The starting design is a 90-residue minibinder set against a CsgH-like domain-containing protein from Rhizobium.

Target: MVNALPPADTCKIEYQDIGGMTHLAAVLIPAKAREGSYQFQVQSTSEGGVSSNMQGGEFSAKGGHREDLSKTIVGSTPSSWAAELQVFDASGNLICRFALPEKK

Starting binder: DEKARLEKDKDNILYIEADLKDFTVEIYLGDVEVTVEINDLEVEVEYTEDDEDTIILKVDYTDEDGKKLIITFEYDKKKRNFNVNVMLFK

The predicted pose of the binder on its target:
């Protein structure tokens, strides 16, 4: 028997630098149909100041299908940024977390 | 140096703190009601409720040294999602 492990919930933060701005997208691919909530937070720091954004809300997603939870845009240069996505099931249990930059 | 903290707890309370005269804001998201507490500062607050589905709040404050604090908050009552942004400029 090969690949016997059930698929796991997957979440990630995708990003793309466009014109001096970083476009960030919070994405969920649940292992099964799920209803729940999420929080997506991005902090940015530059010489001129700081910013913090948080988006959150409820979702209903099909198993195995990409669900685009939210998007945000931050300045890229000369700023630095960090982001975290947390996804919760309907009972409030954390089912997926993804952060950038990745910690090791 | 400059700090702005944005946090949401399990009771759907958004906490916003800025390193500007101990400025704090609490936004309660419960039963679609928005309550805002702002301590120790007179600030311009713009509050708008769309006829159908959206609550918008904006705080725009500039201190005597020219530091700016801008908070924008948007809540979609139908979809039950929110977007909050806090900016602190020197």
């Amino acid at each position: 028997m090969v690949n016997a492990l059930p698929p796991a919930d997957t979440c990630k933060i995708e990003y793309q630098d466009i014109g001096g701005m970083t476009h960030l997208a919070a994405v969920l691919i649940p292992a099964k149909a799920r209803e729940g909530s999420y929080q997506f937070q991005v902090q940015s720091t530059s010489e001129g100041g700081v910013s913090s954004n948080m988006q959150g809300g409820e979702f209903s997603a099909k198993g195995g299908h990409r669900e685009d939870l939210s998007k945000t845009i931050v300045g890229s240069t000369p700023s630095s940024w960090a982001a975290e996505l947390q996804v919760f099931d309907a009972s409030g249990n954390l089912i997926c977390r993804f952060a950038l930059p990745e910690k090791k | 140096d400059e700090k702005a903290r944005l946090e949401k707890d399990k009771d759907n309370i958004l906490y916003i703190e800025a390193d500007l005269k101990d400025f704090t804001v609490e936004i309660y998201l419960g039963d679609v009601e928005v309550t805002v507490e702002i301590n120790d500062l007179e600030v311009e607050v713009e509050y708008t409720e769309d006829d159908e589905d959206t609550i918008i709040l904006k705080v725009d404050y500039t201190d005597e040294d020219g530091k700016k604090l801008i908070i924008t908050f948007e809540y979609d009552k139908k979809k039950r999602n929110f977007n909050v942004n806090v900016m602190l400029f020197k």

The binder lays its last strand along an exposed target strand. Binder Phe82, Val84, Val86, Leu88 and Lys90 make backbone hydrogen bonds to target Gly56, Met54, Ser52, Val50 and Gly48, respectively. Binder Arg80 forms a salt bridge with target Glu58, while binder Leu6 and Lys8 rest against target Met54. Below, residues numbered 38 to 72 are the target's, and all others are the binder's. Every structure and outcome here is computed rather than measured.

The first mutant is V84S/M87F/K90N. Val84 packs against Met54, Met87 grazes Val50 and Ser51, and Lys90 pairs with Gly48. These swaps are predicted to yield a far looser binder. Ser84 keeps the backbone bonds but not the packing, Phe87 meets Ser51, and Asn90 loses the pairing, while Asn85 gains a bond to Asn53. The losses may add up, but no single swap can be blamed.

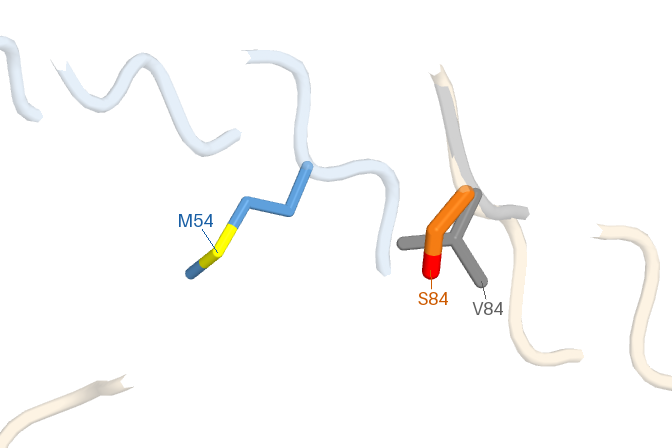
V84S beside target Met54, with the old side chain gray, the new one orange and the target's residues blue. Only one of the repeated predictions is pictured each time, with dashes for its possible hydrogen bonds; some don't hold up in repeat predictions, and the text doesn't count them.

In N85R/V86T/L88F, the outgoing Asn85 brushes Ser51 to Asn53, and Val86 and Leu88 pair with Ser52 and Val50. The mutant is modelled to engage the target much less tightly than the incumbent, still the starting design. Both pairings survive and Arg85 bonds to Thr72, but the pose shifts and Leu6 loses Gln41, Ser52 and Asn53. The altered side chains may seat the strand less well.

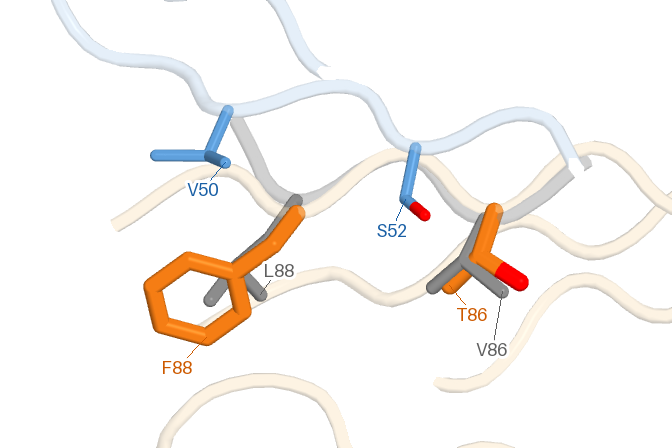
L88F and V86T with target Val50 and Ser52.

K21D/V84S replaces Lys21, a loop residue with no steady target contact, and again Val84, which leans on Met54. This mutant outperforms the starting design in the prediction and becomes the incumbent. Asp21 only grazes Val50, and Ser84 retains the backbone bonds. The pose shifts: Leu6 leaves Gln41, Ser52 and Asn53, but Ala4 reaches Gln39 and Met54, and Leu20 settles on Val50. That reseating may explain the gain, though neither swap is isolated.

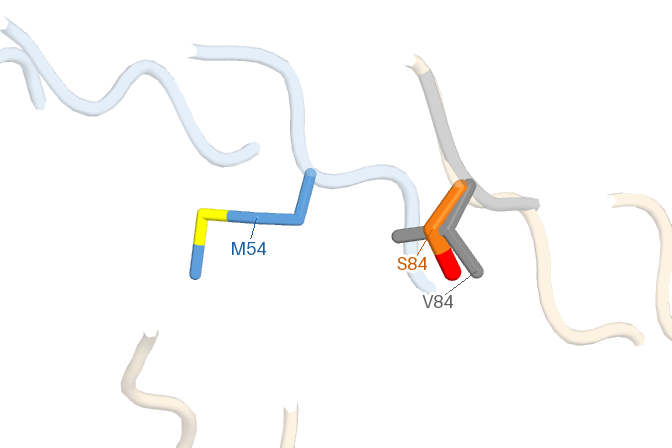
V84S next to target Met54.

F82L/N83H changes Phe82, which covers Met54, Gln55 and Gly56, and Asn83, which bonds to Asn53 and packs on Gln55. The expected result is a far looser binder. The pose is different, with Leu82 paired to Val50 and Ser52, and His83 bonded to the Ser52 backbone. Glycine leaves room for a flat ring to lie against the backbone, so Phe82, with the bond from Asn83, plausibly sets the strand register.

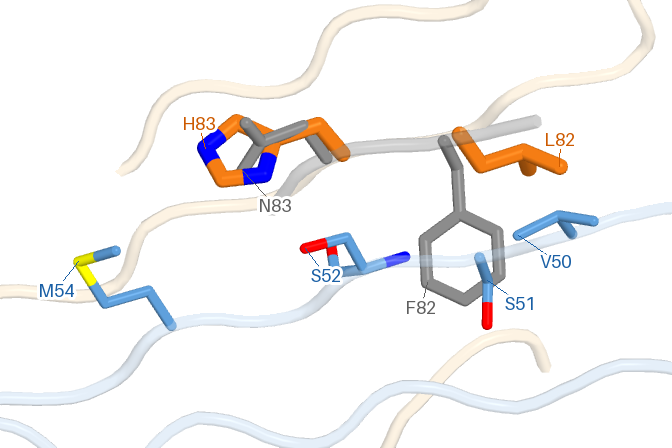
F82L and N83H with target Val50, Ser51, Ser52 and Met54, the old binder laid onto the new pose.

In K3Y/N81S/K90N, Lys3 skims Met54, Asn81 skims Gly56 and Gly57, and Lys90 pairs with Gly48. The mutant is predicted to engage about as tightly as the incumbent, which stays. Tyr3, Ser81 and Asn90 make only glancing contacts, suggesting that even the terminal pairing with Gly48 is dispensable here.

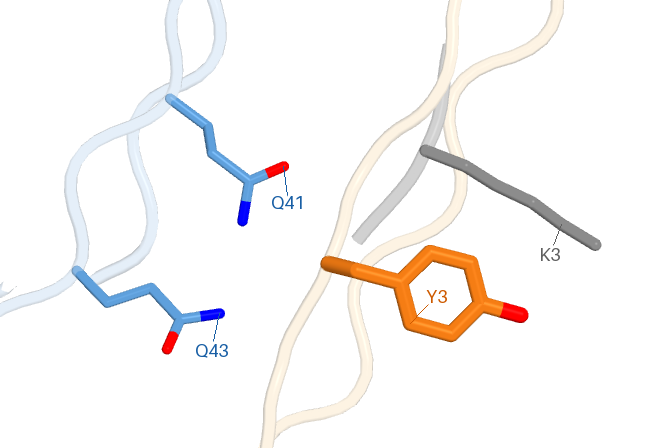
K3Y near target Gln41 and Gln43, the old binder laid onto the new pose.

Next is E2Y/N83Y/N85F. Glu2 rests on Gln43 and bonds to Ser52, Asn83 bonds to Asn53, and Asn85 lightly touches Ser52 and Asn53. The mutant falls far short of the incumbent in the model. All three rings find packing, and Tyr83 still bonds to Asn53, but Ser84 loses its backbone bond to that residue. Rings on both sides of Asn53 may crowd this polar patch.

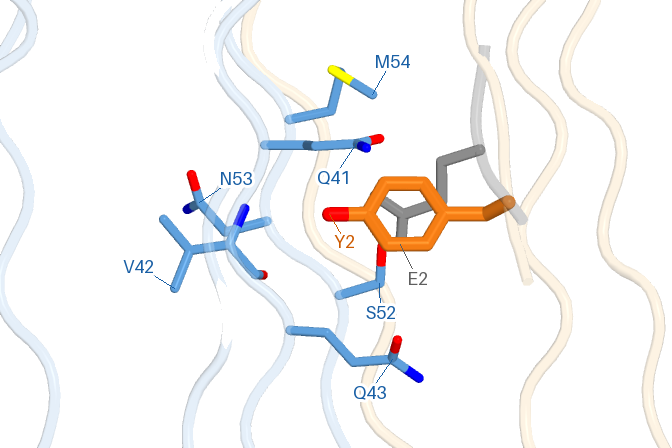
E2Y among target Gln41, Val42, Gln43, Ser52, Asn53 and Met54.

E2R/L88F revisits Glu2, against Gln43 and Ser52, and Leu88, paired with Val50. It yields a looser predicted binder. Arg2 still packs on both residues and makes a backbone bond to Gln41, but loses the Ser52 hydrogen bond; Phe88 keeps its pairing. The contacts do not clearly explain the decline.

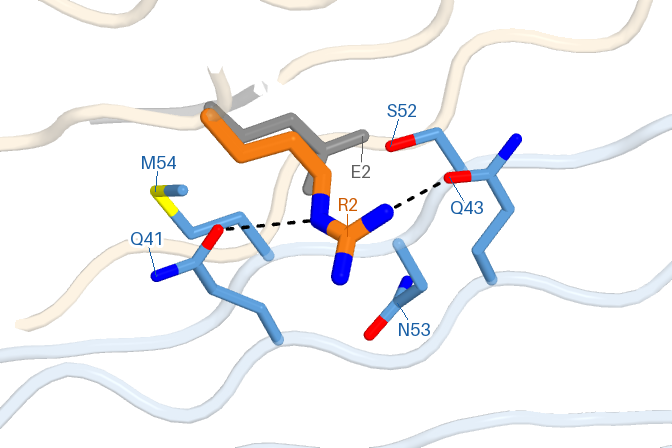
E2R with target Gln41, Gln43, Ser52, Asn53 and Met54.

E2N/L6A/A18H alters Glu2 at the same site, Leu6, now lying on Gly57, and Ala18, which just reaches Ser52. The mutant is computed to engage more tightly and takes over as incumbent. Asn2 keeps Gln43, Ala6 makes a backbone bond to Gln39 and packs on Met54, and His18 bonds to Ser52 while resting against it and Asn53. Ala4 trades Gln39 for Gln41, Asn85 gains a bond to Asn53, and Arg80 loses a backbone bond to Glu58. Histidine probably bridges a gap alanine could not, and the smaller residue 6 may let the first strand settle, but the credit is shared.

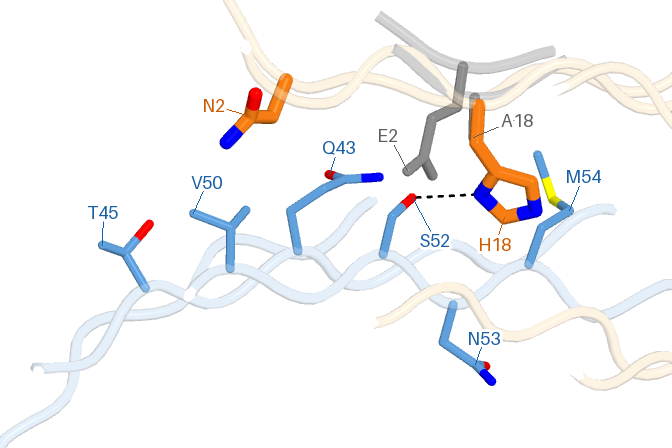
E2N and A18H with target Gln43, Thr45, Val50, Ser52, Asn53 and Met54, the old binder laid onto the new pose.

F82N/N83Q/K90F replaces Phe82 over Met54 to Gly56, Asn83 beside Asn53, and Lys90, now only brushing Gly48 to Val50. Its predicted performance is far below the incumbent's. No reliable placement emerges, so new contacts cannot be read, but the result fits a joint anchoring role for Phe82 and Asn83.

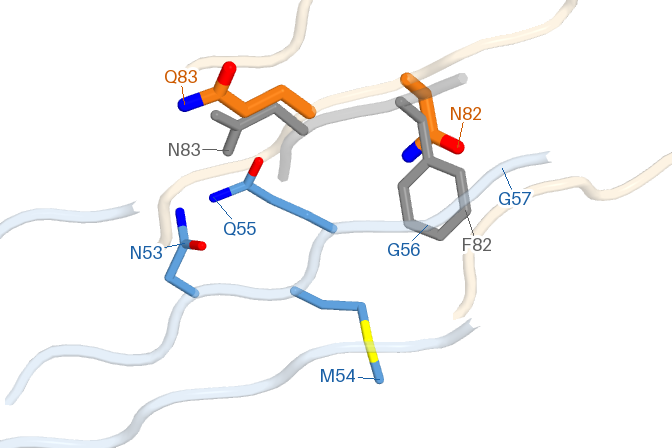
F82N and N83Q with target Asn53 through Gly57, the mutant laid onto the earlier design's pose.

K3R/F82Y changes Lys3, which grazes Gln41, Gln43 and Ser52, and Phe82 on its Met54 to Gly56 patch. The swaps yield a binder predicted to be equivalent to the incumbent, and are not kept. Arg3 stays peripheral, Tyr82 reproduces the phenylalanine's contacts, and Ile16 picks up Met54. The ring seems to be what counts, with room for a hydroxyl.

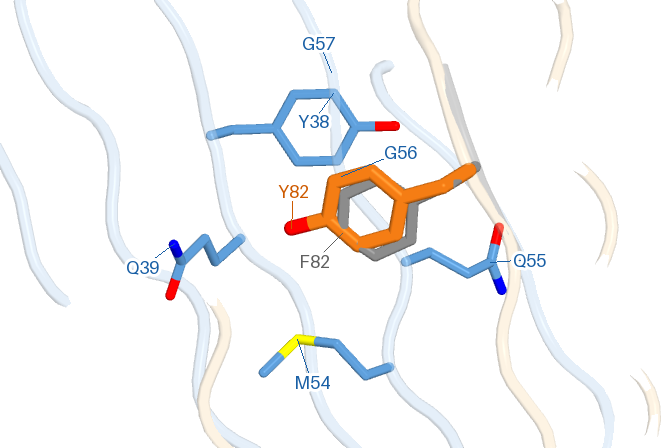
F82Y with target Tyr38, Gln39 and Met54 through Gly57.

K3Y/M87F swaps the same lightly engaged Lys3, along with Met87, which skims Val50 and Ser51. Modelled binding is about as tight as before, and the incumbent stands. Tyr3 remains marginal, Phe87 spreads over Gly48 to Ser51, and Lys90 bonds to the Ser46 backbone, while Asn2 loses Gln43. Extra packing at this end apparently buys little.

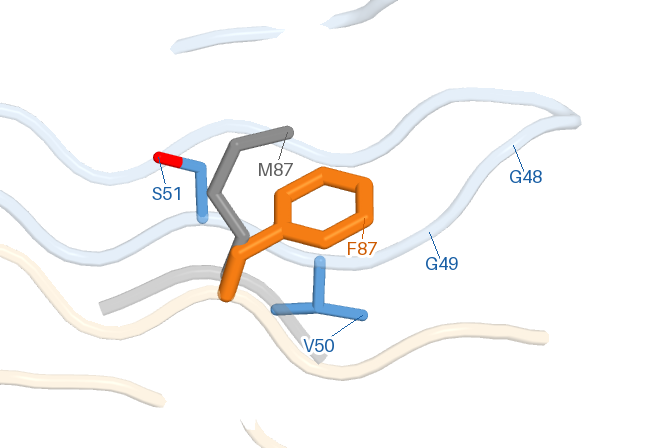
M87F with target Gly48, Gly49, Val50 and Ser51.

In E7N/F82Y, Glu7 only brushes Gln39, while Phe82 covers Met54 to Gly56. The mutant performs like the incumbent in the calculation and does not replace it. Asn7 is equally remote, Tyr82 again preserves the contacts, and Ile16 again meets Met54, supporting the view that either ring serves.

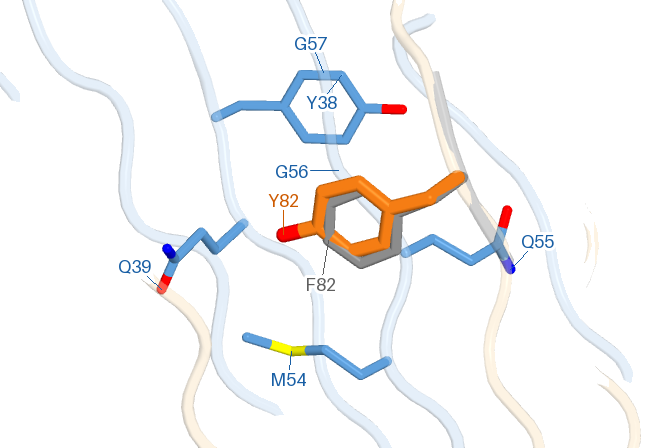
F82Y beside target Tyr38, Gln39 and Met54 through Gly57.

N83T/F89E removes Asn83, against Asn53 and Gln55, and Phe89, which grazes Gly48. A far looser binder is predicted. In a different pose, Thr83 scarcely reaches Ser52 and Glu89 has no steady partner. With Phe82 intact, this points toward Asn83 mattering in its own right, although the new charge at 89 could contribute.

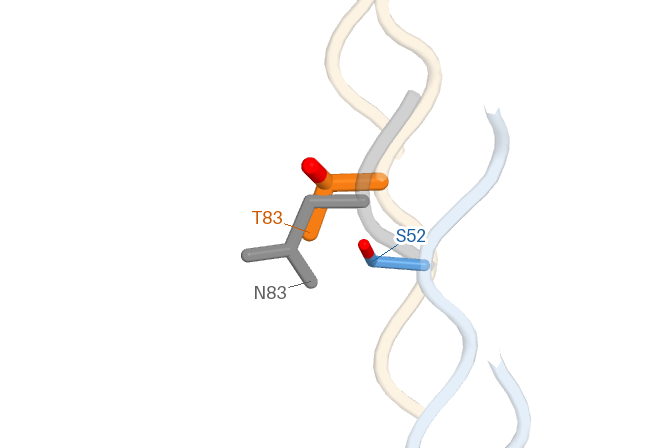
N83T near target Ser52, the old binder laid onto the new pose.

L88A/F89I trims Leu88, paired with Val50, and Phe89, at the fringe by Gly48. The mutant is expected to engage about as tightly as the incumbent, which is retained. Ala88 keeps the pairing and Ile89 still grazes Gly48, though Leu20 loses Ser52. Position 88 seems to contribute mainly its backbone.

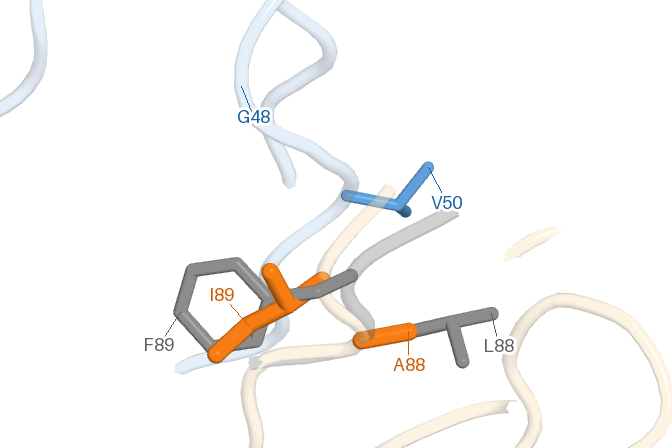
L88A and F89I with target Gly48 and Val50.

In A6K/R80F/S84E, Ala6 contacts Gln39 and Met54, Arg80 forms the Glu58 salt bridge, and Ser84 bonds to the Asn53 and Met54 stretch through its backbone. The mutant underperforms the incumbent in the prediction. Lys6 takes over the salt bridge, Phe80 packs and pairs with Glu58, and Glu84 keeps its backbone bonds. However, neither residue 4 nor residue 6 now packs on Met54, and Asn2 moves there from Gln43. Long charged side chains may sit poorly around that methionine.

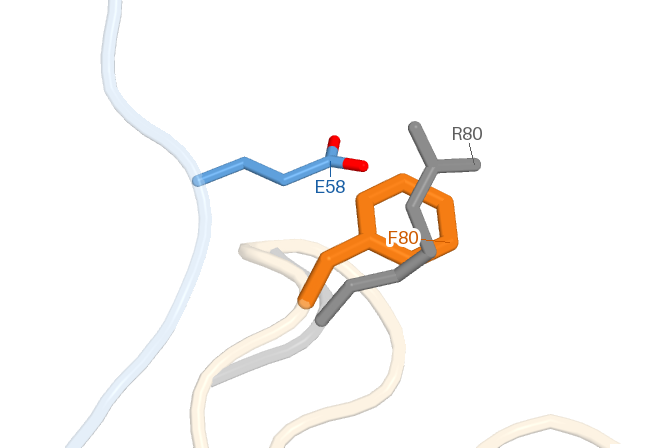
R80F beside target Glu58.

R5D/L20Q/F82T changes Arg5, which skims Met54, Leu20, which lies across Val50 to Ser52, and Phe82 over Met54 to Gly56. It yields a far looser binder in the model. The pose is different: Asp5 has no steady contact, Gln20 moves to Phe59 and Ser60, and Thr82 pairs with Val50 and Ser52, as Leu82 did. Losing the ring likely lets the register slip, perhaps helped by the loss of Leu20.

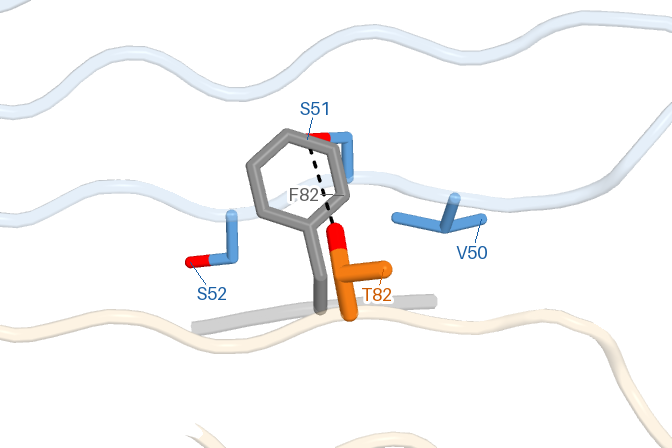
F82T with target Val50, Ser51 and Ser52, the old binder laid onto the new pose.

The best design overall carries K21D/V84S and E2N/L6A/A18H. It is predicted to bind far better than the start, with a confidently modelled interface.

Final binder: DNKARAEKDKDNILYIEHDLDDFTVEIYLGDVEVTVEINDLEVEVEYTEDDEDTIILKVDYTDEDGKKLIITFEYDKKKRNFNSNVMLFK

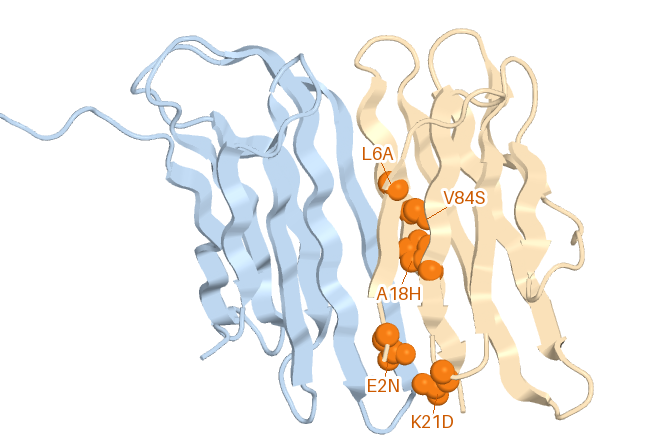
The final complex, with the target pale blue, the binder pale orange and side chains that differ from the start as orange spheres.

For this target, the predictions favor a strand whose positions 82, 84, 86 and 88 pair with Gly56, Met54, Ser52 and Val50. They favor phenylalanine or tyrosine at 82 and asparagine at 83; every mutant lacking either fares far worse, though always alongside other swaps. The best design surrounds Met54 with small residues at 4, 6 and 84, offers Asn85 to Asn53 and His18 to Ser52, lays Leu20 over Val50, and keeps Arg80 against Glu58. Positions 3, 7, 81 and 90 look permissive, and extra packing from 87 brings no predicted gain. The models argue against long charged residues around Met54, bulky side chains crowding Asn53, and probably phenylalanine at 88.